# Nanobody replacements against Phytophthora citrophthora Cdc25

The target is the dual specificity phosphatase Cdc25 of Phytophthora citrophthora.

Target sequence: MPTPEELHGVERISVNDLARVLRSDAESPVIVDVRDEDFELEGHIVNAEHVPSGAFNDDAAVDALVAKFGNKLEIIFHCGHSVTRGPACALRFIERAEAAGVKPHVCILDGGFADFAEVRGLPEEL

Starting nanobody, numbered sequentially: QVQLQESGGGLVQPGGSLRLSCIASGRDVNLRSMGWFRQVPGKERTFVSGIRWSSGHTYYVNSVKGRFTISRDRAKNTVYLQMNSLKPEDTAVYYCAAATPDSDEIYWGQGTQVTVSS

Predicted complex (target, then binder):
Amino acid sequence: MPTPEELHGVERISVNDLARVLRSDAESPVIVDVRDEDFELEGHIVNAEHVPSGAFNDDAAVDALVAKFGNKLEIIFHCGHSVTRGPACALRFIERAEAAGVKPHVCILDGGFADFAEVRGLPEEL
Amino acid sequence: QVQLQESGGGLVQPGGSLRLSCIASGRDVNLRSMGWFRQVPGKERTFVSGIRWSSGHTYYVNSVKGRFTISRDRAKNTVYLQMNSLKPEDTAVYYCAAATPDSDEIYWGQGTQVTVSS
């Protein structure tokens, strides 16, 4: 479980702010959903990249994600509630991005998918 | 915290029907979603259908749309899967799954065998 000290300075984005971005004509952020079977069982944010949290234990797997997404405007991590899995994966991504010499804009979706699913009219799919 | 018990599996001919049930029990059961996954030996467990507990919104994998119907009885903490027009490729162990608002863990049942064979 990430400590408050480890998470210091890691930005959180609210569901309402994400909704504003998703409804705009601006380039969509990369959304990384680190849930497991709950990705399918409860549905997910449209176009979210599904990367189960266990993959973040492998440096090579995280380095591949950094290569793929490290230059994007914004990368948002979340799990069900964004308390444990989402924050831990975000920190791993930041660590490997730093090792690769890149500084991506990384956020955690505050409240996770649970809060996202409670706001009507937001885009979600199976 | 949450225990799941499936029932309703069995042997049926192609084109037949079965109804699966899954009861959630435990201390202070509070469900966010329930659903069904299935597994063929030697393959990964795959999603079949889910239902959000409060709203009743349902999800289905494309291969079962129009043939399977998920429903719930909130008073009994029970989810159902009505399986019609069954095909041999529906043969699998069917697992009940549940999610709760206060945990990131998925709770699983023990599985019930469905066999579709002539």

All structures and binding changes described here are computed predictions, not experimental observations.

## G to Y at position 35, P to S at position 101

Binder G35 in CDR1 and P101 in CDR3 graze target L41 and H81, respectively. The mutant ranks far lower than the starting design. No reliable pose emerges, possibly because tyrosine needs room that glycine does not.

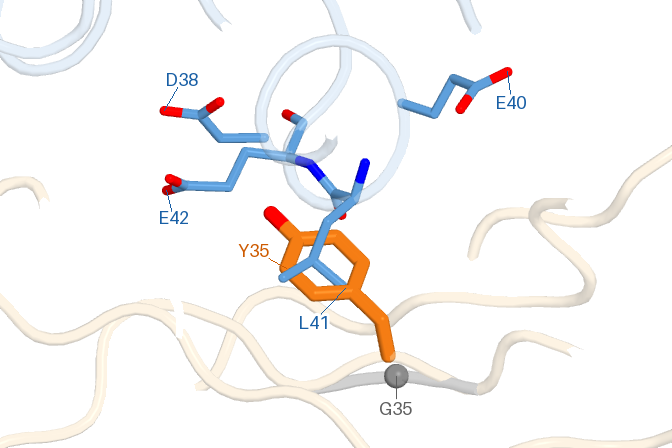
Position 35, G (gray) to Y (orange), is overlaid on the earlier pose beside target D38, E40, L41 and E42 (blue). These views use one predicted model apiece and draw its polar contacts as dashes; the discussion ignores those that don't recur across predictions.

## R to S at position 32, S to D at position 103

R32 in CDR1 forms salt bridges with target E42 and E118, while S103 skims target H81. Predicted binding is essentially unchanged, and the starting design stays. S32 hydrogen-bonds to E42 and D103 remains peripheral. New contacts elsewhere, with target L41 and E124, may offset the lost bridges.

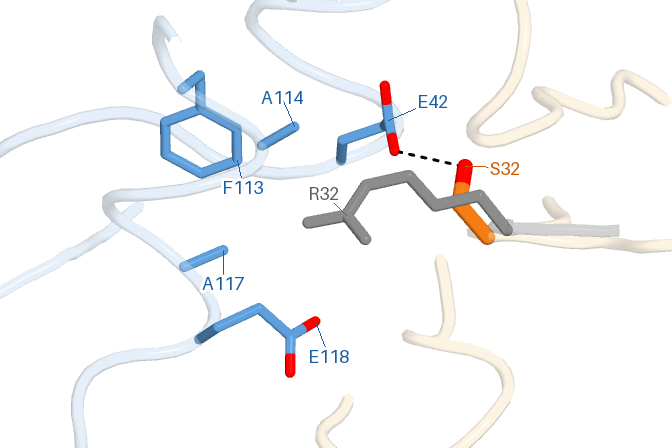
R to S at position 32 is shown with target E42 and E118.

## M to S at position 34, A to L at position 99

M34 lightly contacts target L41, and A99 in CDR3 rests against target E42. The pair is predicted to boost binding and becomes the running best. S34 stays marginal, whereas L99 reaches both L41 and E42, and binder D104 gains contacts with target G80 and H81. Leucine plausibly adds hydrophobic burial, although its effect is not isolated.

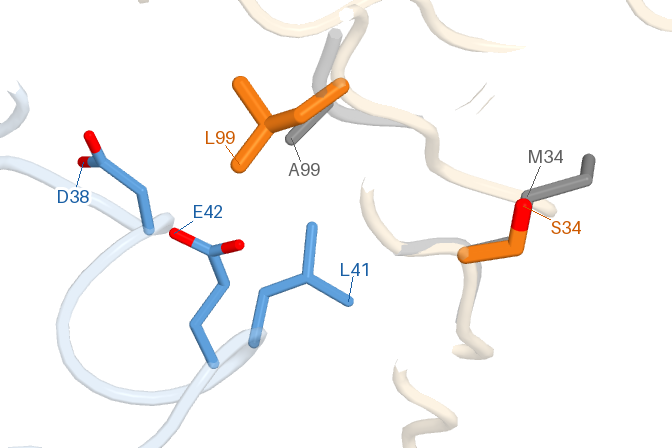
The replacements at 34 and 99 appear with target D38, L41 and E42.

## S to Y at position 34, R to N at position 52

S34 grazes target L41. R52 in CDR2 hydrogen-bonds to the target's E42 backbone and pairs with its E124. The modelled interaction gets much weaker, with no dependable pose. Asparagine lacks arginine's charge and reach, and tyrosine may also crowd the binder's fold.

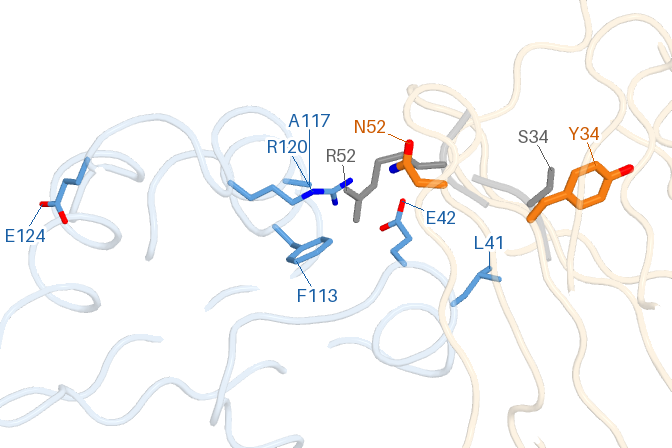
The replacements at 34 and 52 appear with target L41, E42 and E124.

## R to G at position 32, L to V at position 99

R32 is salt-bridged to target E42, and L99 lies against target L41 and E42. The mutant ranks lower. V99 keeps both partners, but G32 has no steady contact and binder S33 loses its hydrogen bond to E42. Leaving this carboxylate with fewer partners probably contributes.

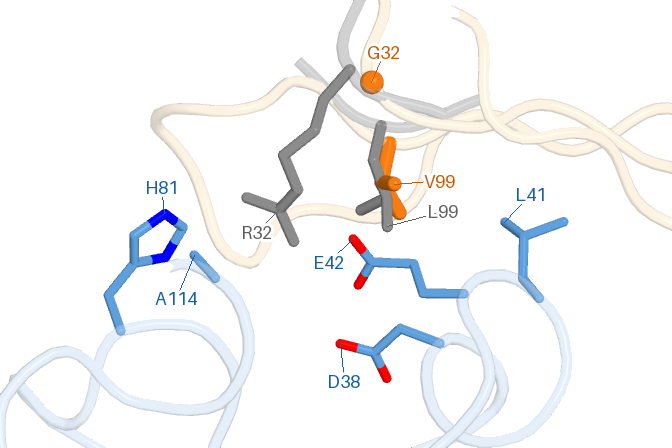
The replacements at 32 and 99 appear with target L41, E42 and H81.

## L to F at position 99, P to F at position 101, D to G at position 104

L99 covers target L41 and E42, and the P101 backbone bonds to target H81. D104, though close to the like-charged target D38, engages G80, H81 and R85. These replacements are predicted to impair binding severely. F99 trades E42 for target E37 and D38, while F101 and G104 disengage, suggesting that CDR3 loses a polar anchor.

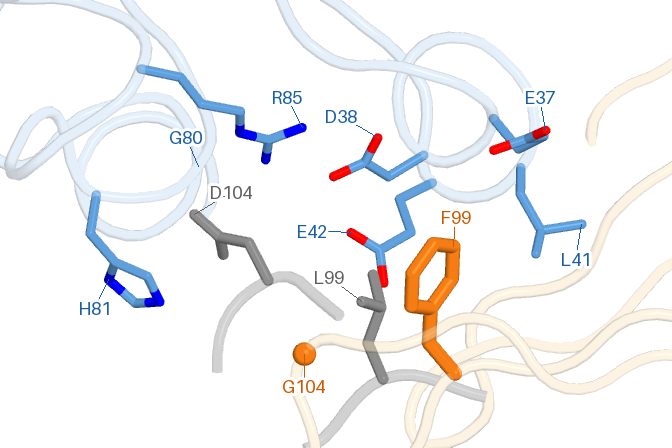
The replacements at 99 and 104 appear with target L41, G80, H81 and R85.

## R to H at position 32, R to K at position 52

R32 pairs with target E42, and R52 with the E42 backbone and target E124. Modelled binding weakens sharply. H32 retains a hydrogen bond to E42, but K52 only brushes that residue and loses E124. Positive charge alone may not substitute for arginine's broad, multi-donor tip.

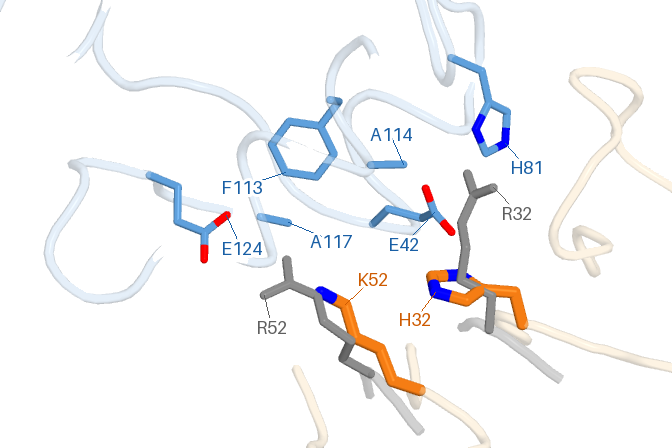
The replacements at 32 and 52 appear with target E42 and E124.

## R to Y at position 32, G to M at position 35

R32 holds target E42, and G35 just reaches target L41. The mutant ranks far lower and cannot be placed confidently. Besides removing a positive charge, it again enlarges position 35, where space may be scarce.

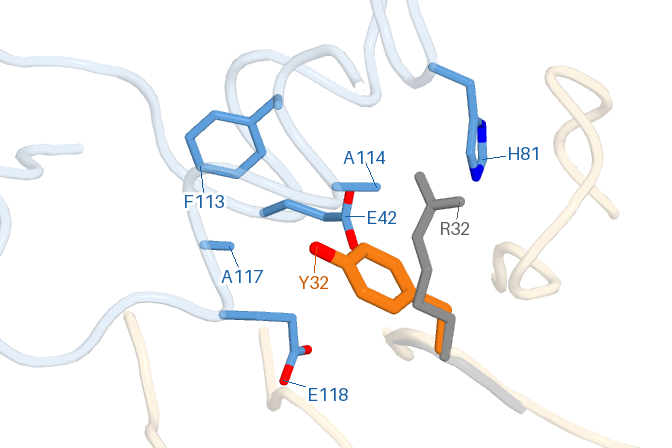
R to Y at position 32 is overlaid on the earlier pose near target E42 and E118.

## R to S at position 32, S to A at position 33

Both CDR1 residues engage target E42, through a salt bridge and a hydrogen bond, respectively. The changes are predicted to diminish binding. Only faint contacts remain at either position. Since S32 was tolerated in an earlier combination, losing the S33 hydroxyl may matter, although the backgrounds differ.

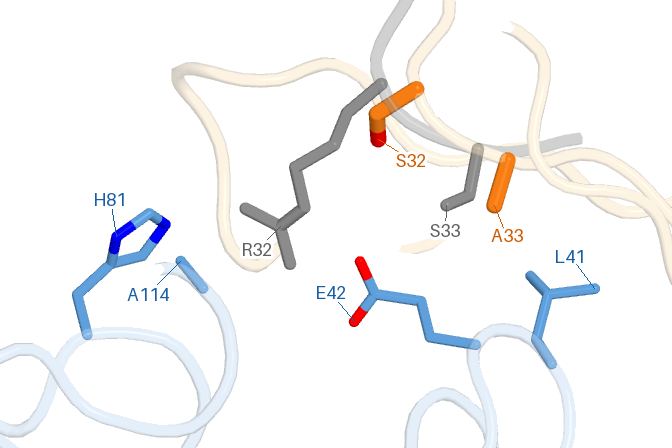
The replacements at 32 and 33 appear with target L41 and E42.

## H to D at position 57, Y to K at position 59, S to N at position 103

H57 has no stable target partner, and S103 skims target H81. Y59 in CDR2 contacts target E42, G43, E124 and L126. The modelled interaction gets stronger, making this the running best. K59 bonds to the target's E40 backbone and lies along G43 and L126, while D57 and N103 remain peripheral. Lysine may suit these acidic surroundings, but the three contributions cannot be separated.

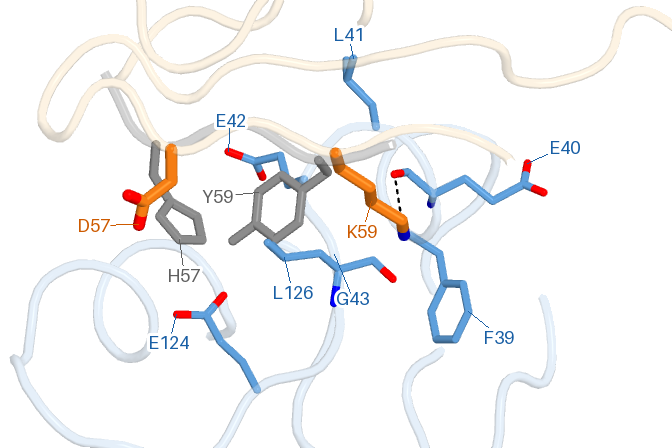
The replacements at 57 and 59 appear with target E40, G43, E124 and L126.

## S to N at position 33, D to Q at position 104

S33 hydrogen-bonds to target E42. D104 bonds to target G80 and H81 and forms a salt bridge with R85. Predicted binding is greatly impaired, and no credible pose results. Neutral glutamine cannot keep that bridge, and asparagine may fit poorly in place of serine.

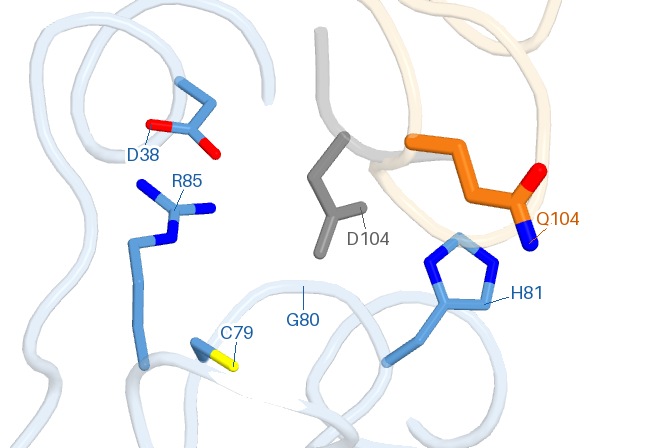
D to Q at position 104 is overlaid on the earlier pose near target G80, H81 and R85.

## T to Q at position 58, P to T at position 101

T58 grazes target L126, and P101 bonds through its backbone to target H81. The mutant ranks higher and becomes the running best. Q58 makes no steady contact, T101 preserves the backbone bond, and binder R32 gains packing against target A114. These contacts do not clearly explain the gain.

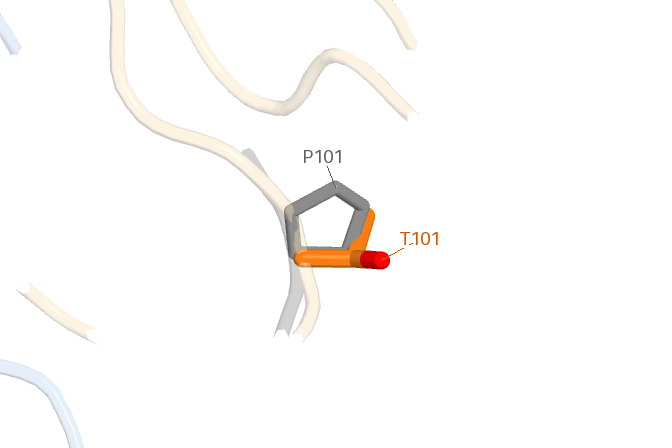
P to T at position 101 is shown, with no target residue close enough to draw.

## S to A at position 33, S to M at position 34, K to Y at position 59

S33 bonds to target E42, S34 skims target L41, and K59 spans target E42, G43 and L126. The combination is predicted to diminish binding greatly. A33 merely packs against E42, M34 stays marginal, Y59 keeps only L126, and binder S54 loses its bond to target E118. Fewer polar partners for the acidic surface are a likely cause.

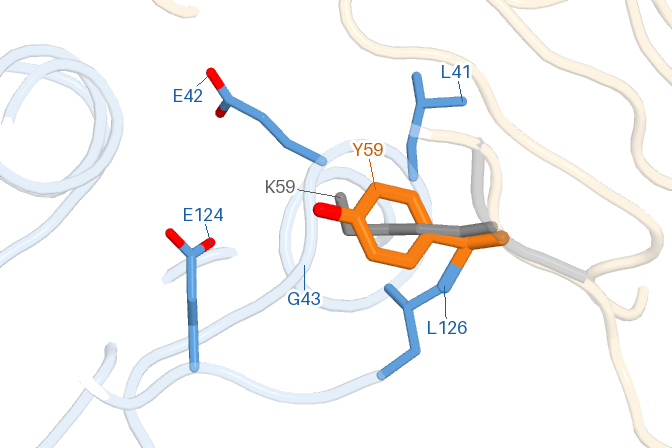
K to Y at position 59 is shown with target E42, G43 and L126.

## G to I at position 50, K to D at position 59

G50 in CDR2 lightly touches target L41, while K59 lies across target E42, G43 and L126. The mutant ranks far lower, without a trustworthy pose. Aspartate may be repelled by nearby glutamates, and isoleucine may be too bulky.

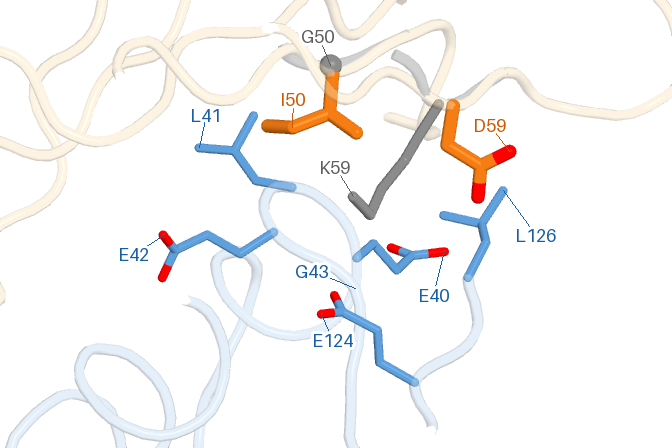
The replacements at 50 and 59 are overlaid on the earlier pose near target E40, L41, E42 and E124.

## N to S at position 103, I to H at position 106

N103 grazes target H81, and I106 in CDR3 rests on target E37 and D38. The modelled interaction becomes far weaker. H106 gains a hydrogen bond to D38 but loses E37. S103 is still peripheral and was present in earlier running bests, so losing isoleucine's packing is the likelier cause.

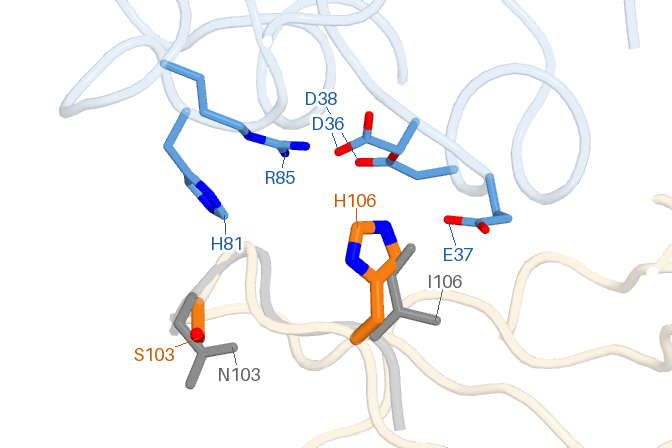
The replacements at 103 and 106 appear with target E37, D38 and H81.

## S to G at position 33, L to Y at position 99

S33 bonds to target E42, and L99 packs against target D38, L41 and E42. This pair is predicted to impair binding heavily, and the pose is uncertain. Glycine removes the hydroxyl, while tyrosine may overfill leucine's site.

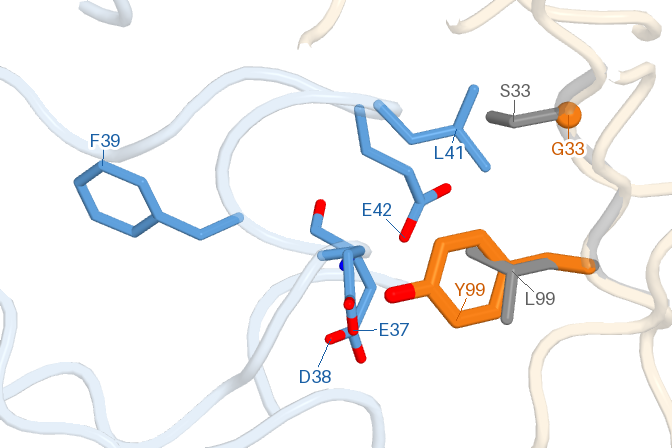
The replacements at 33 and 99 are overlaid on the earlier pose near target D38, L41 and E42.

## L to Q at position 99, N to Y at position 103

L99 sits on target D38, L41 and E42, and N103 skims target H81. The mutant ranks far lower and yields no convincing pose. Polar glutamine probably suits L41 poorly, though the larger residue at 103 could also interfere.

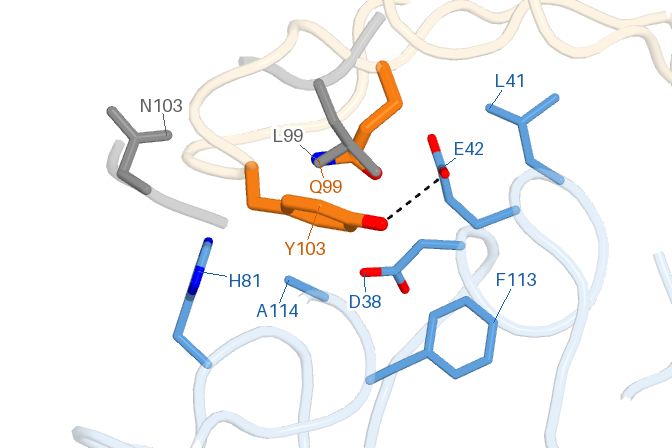
The replacements at 99 and 103 appear with target D38, L41, E42 and H81.

## Final design and target preferences

The best design carries binder S34, D57, Q58, K59, L99, T101 and N103. It ranks far higher than the start, with a confidently predicted interface.

Final sequence: QVQLQESGGGLVQPGGSLRLSCIASGRDVNLRSSGWFRQVPGKERTFVSGIRWSSGDQKYVNSVKGRFTISRDRAKNTVYLQMNSLKPEDTAVYYCAALTTDNDEIYWGQGTQVTVSS

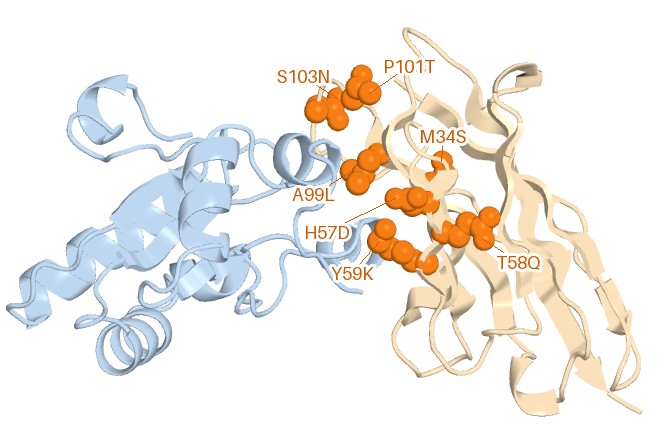
The final complex shows the target in pale blue, the binder in pale orange and the changed side chains as orange spheres.

The predictions favor nonpolar packing around target L41, surrounded by polar partners for a largely acidic surface. Binder L99 and framework F37 and F47 cover L41, with I106 and W108 against target E37. Binder R32 and S33 engage target E42, R52 pairs with E124, S54 bonds to E118, and K59 lies along G43 and L126. In CDR3, acidic D104 complements target G80, H81 and R85, while position 101 bonds to H81 through its backbone.

The modelled results argue for keeping arginine at 52, serine at 33, aspartate at 104 and aliphatic side chains at 99 and 106, with some latitude at 32. They discourage bulk at glycines 35 and 50, aromatic or polar residues at 99, and negative charge at 59. Because every mutant combines replacements, these preferences remain inferences.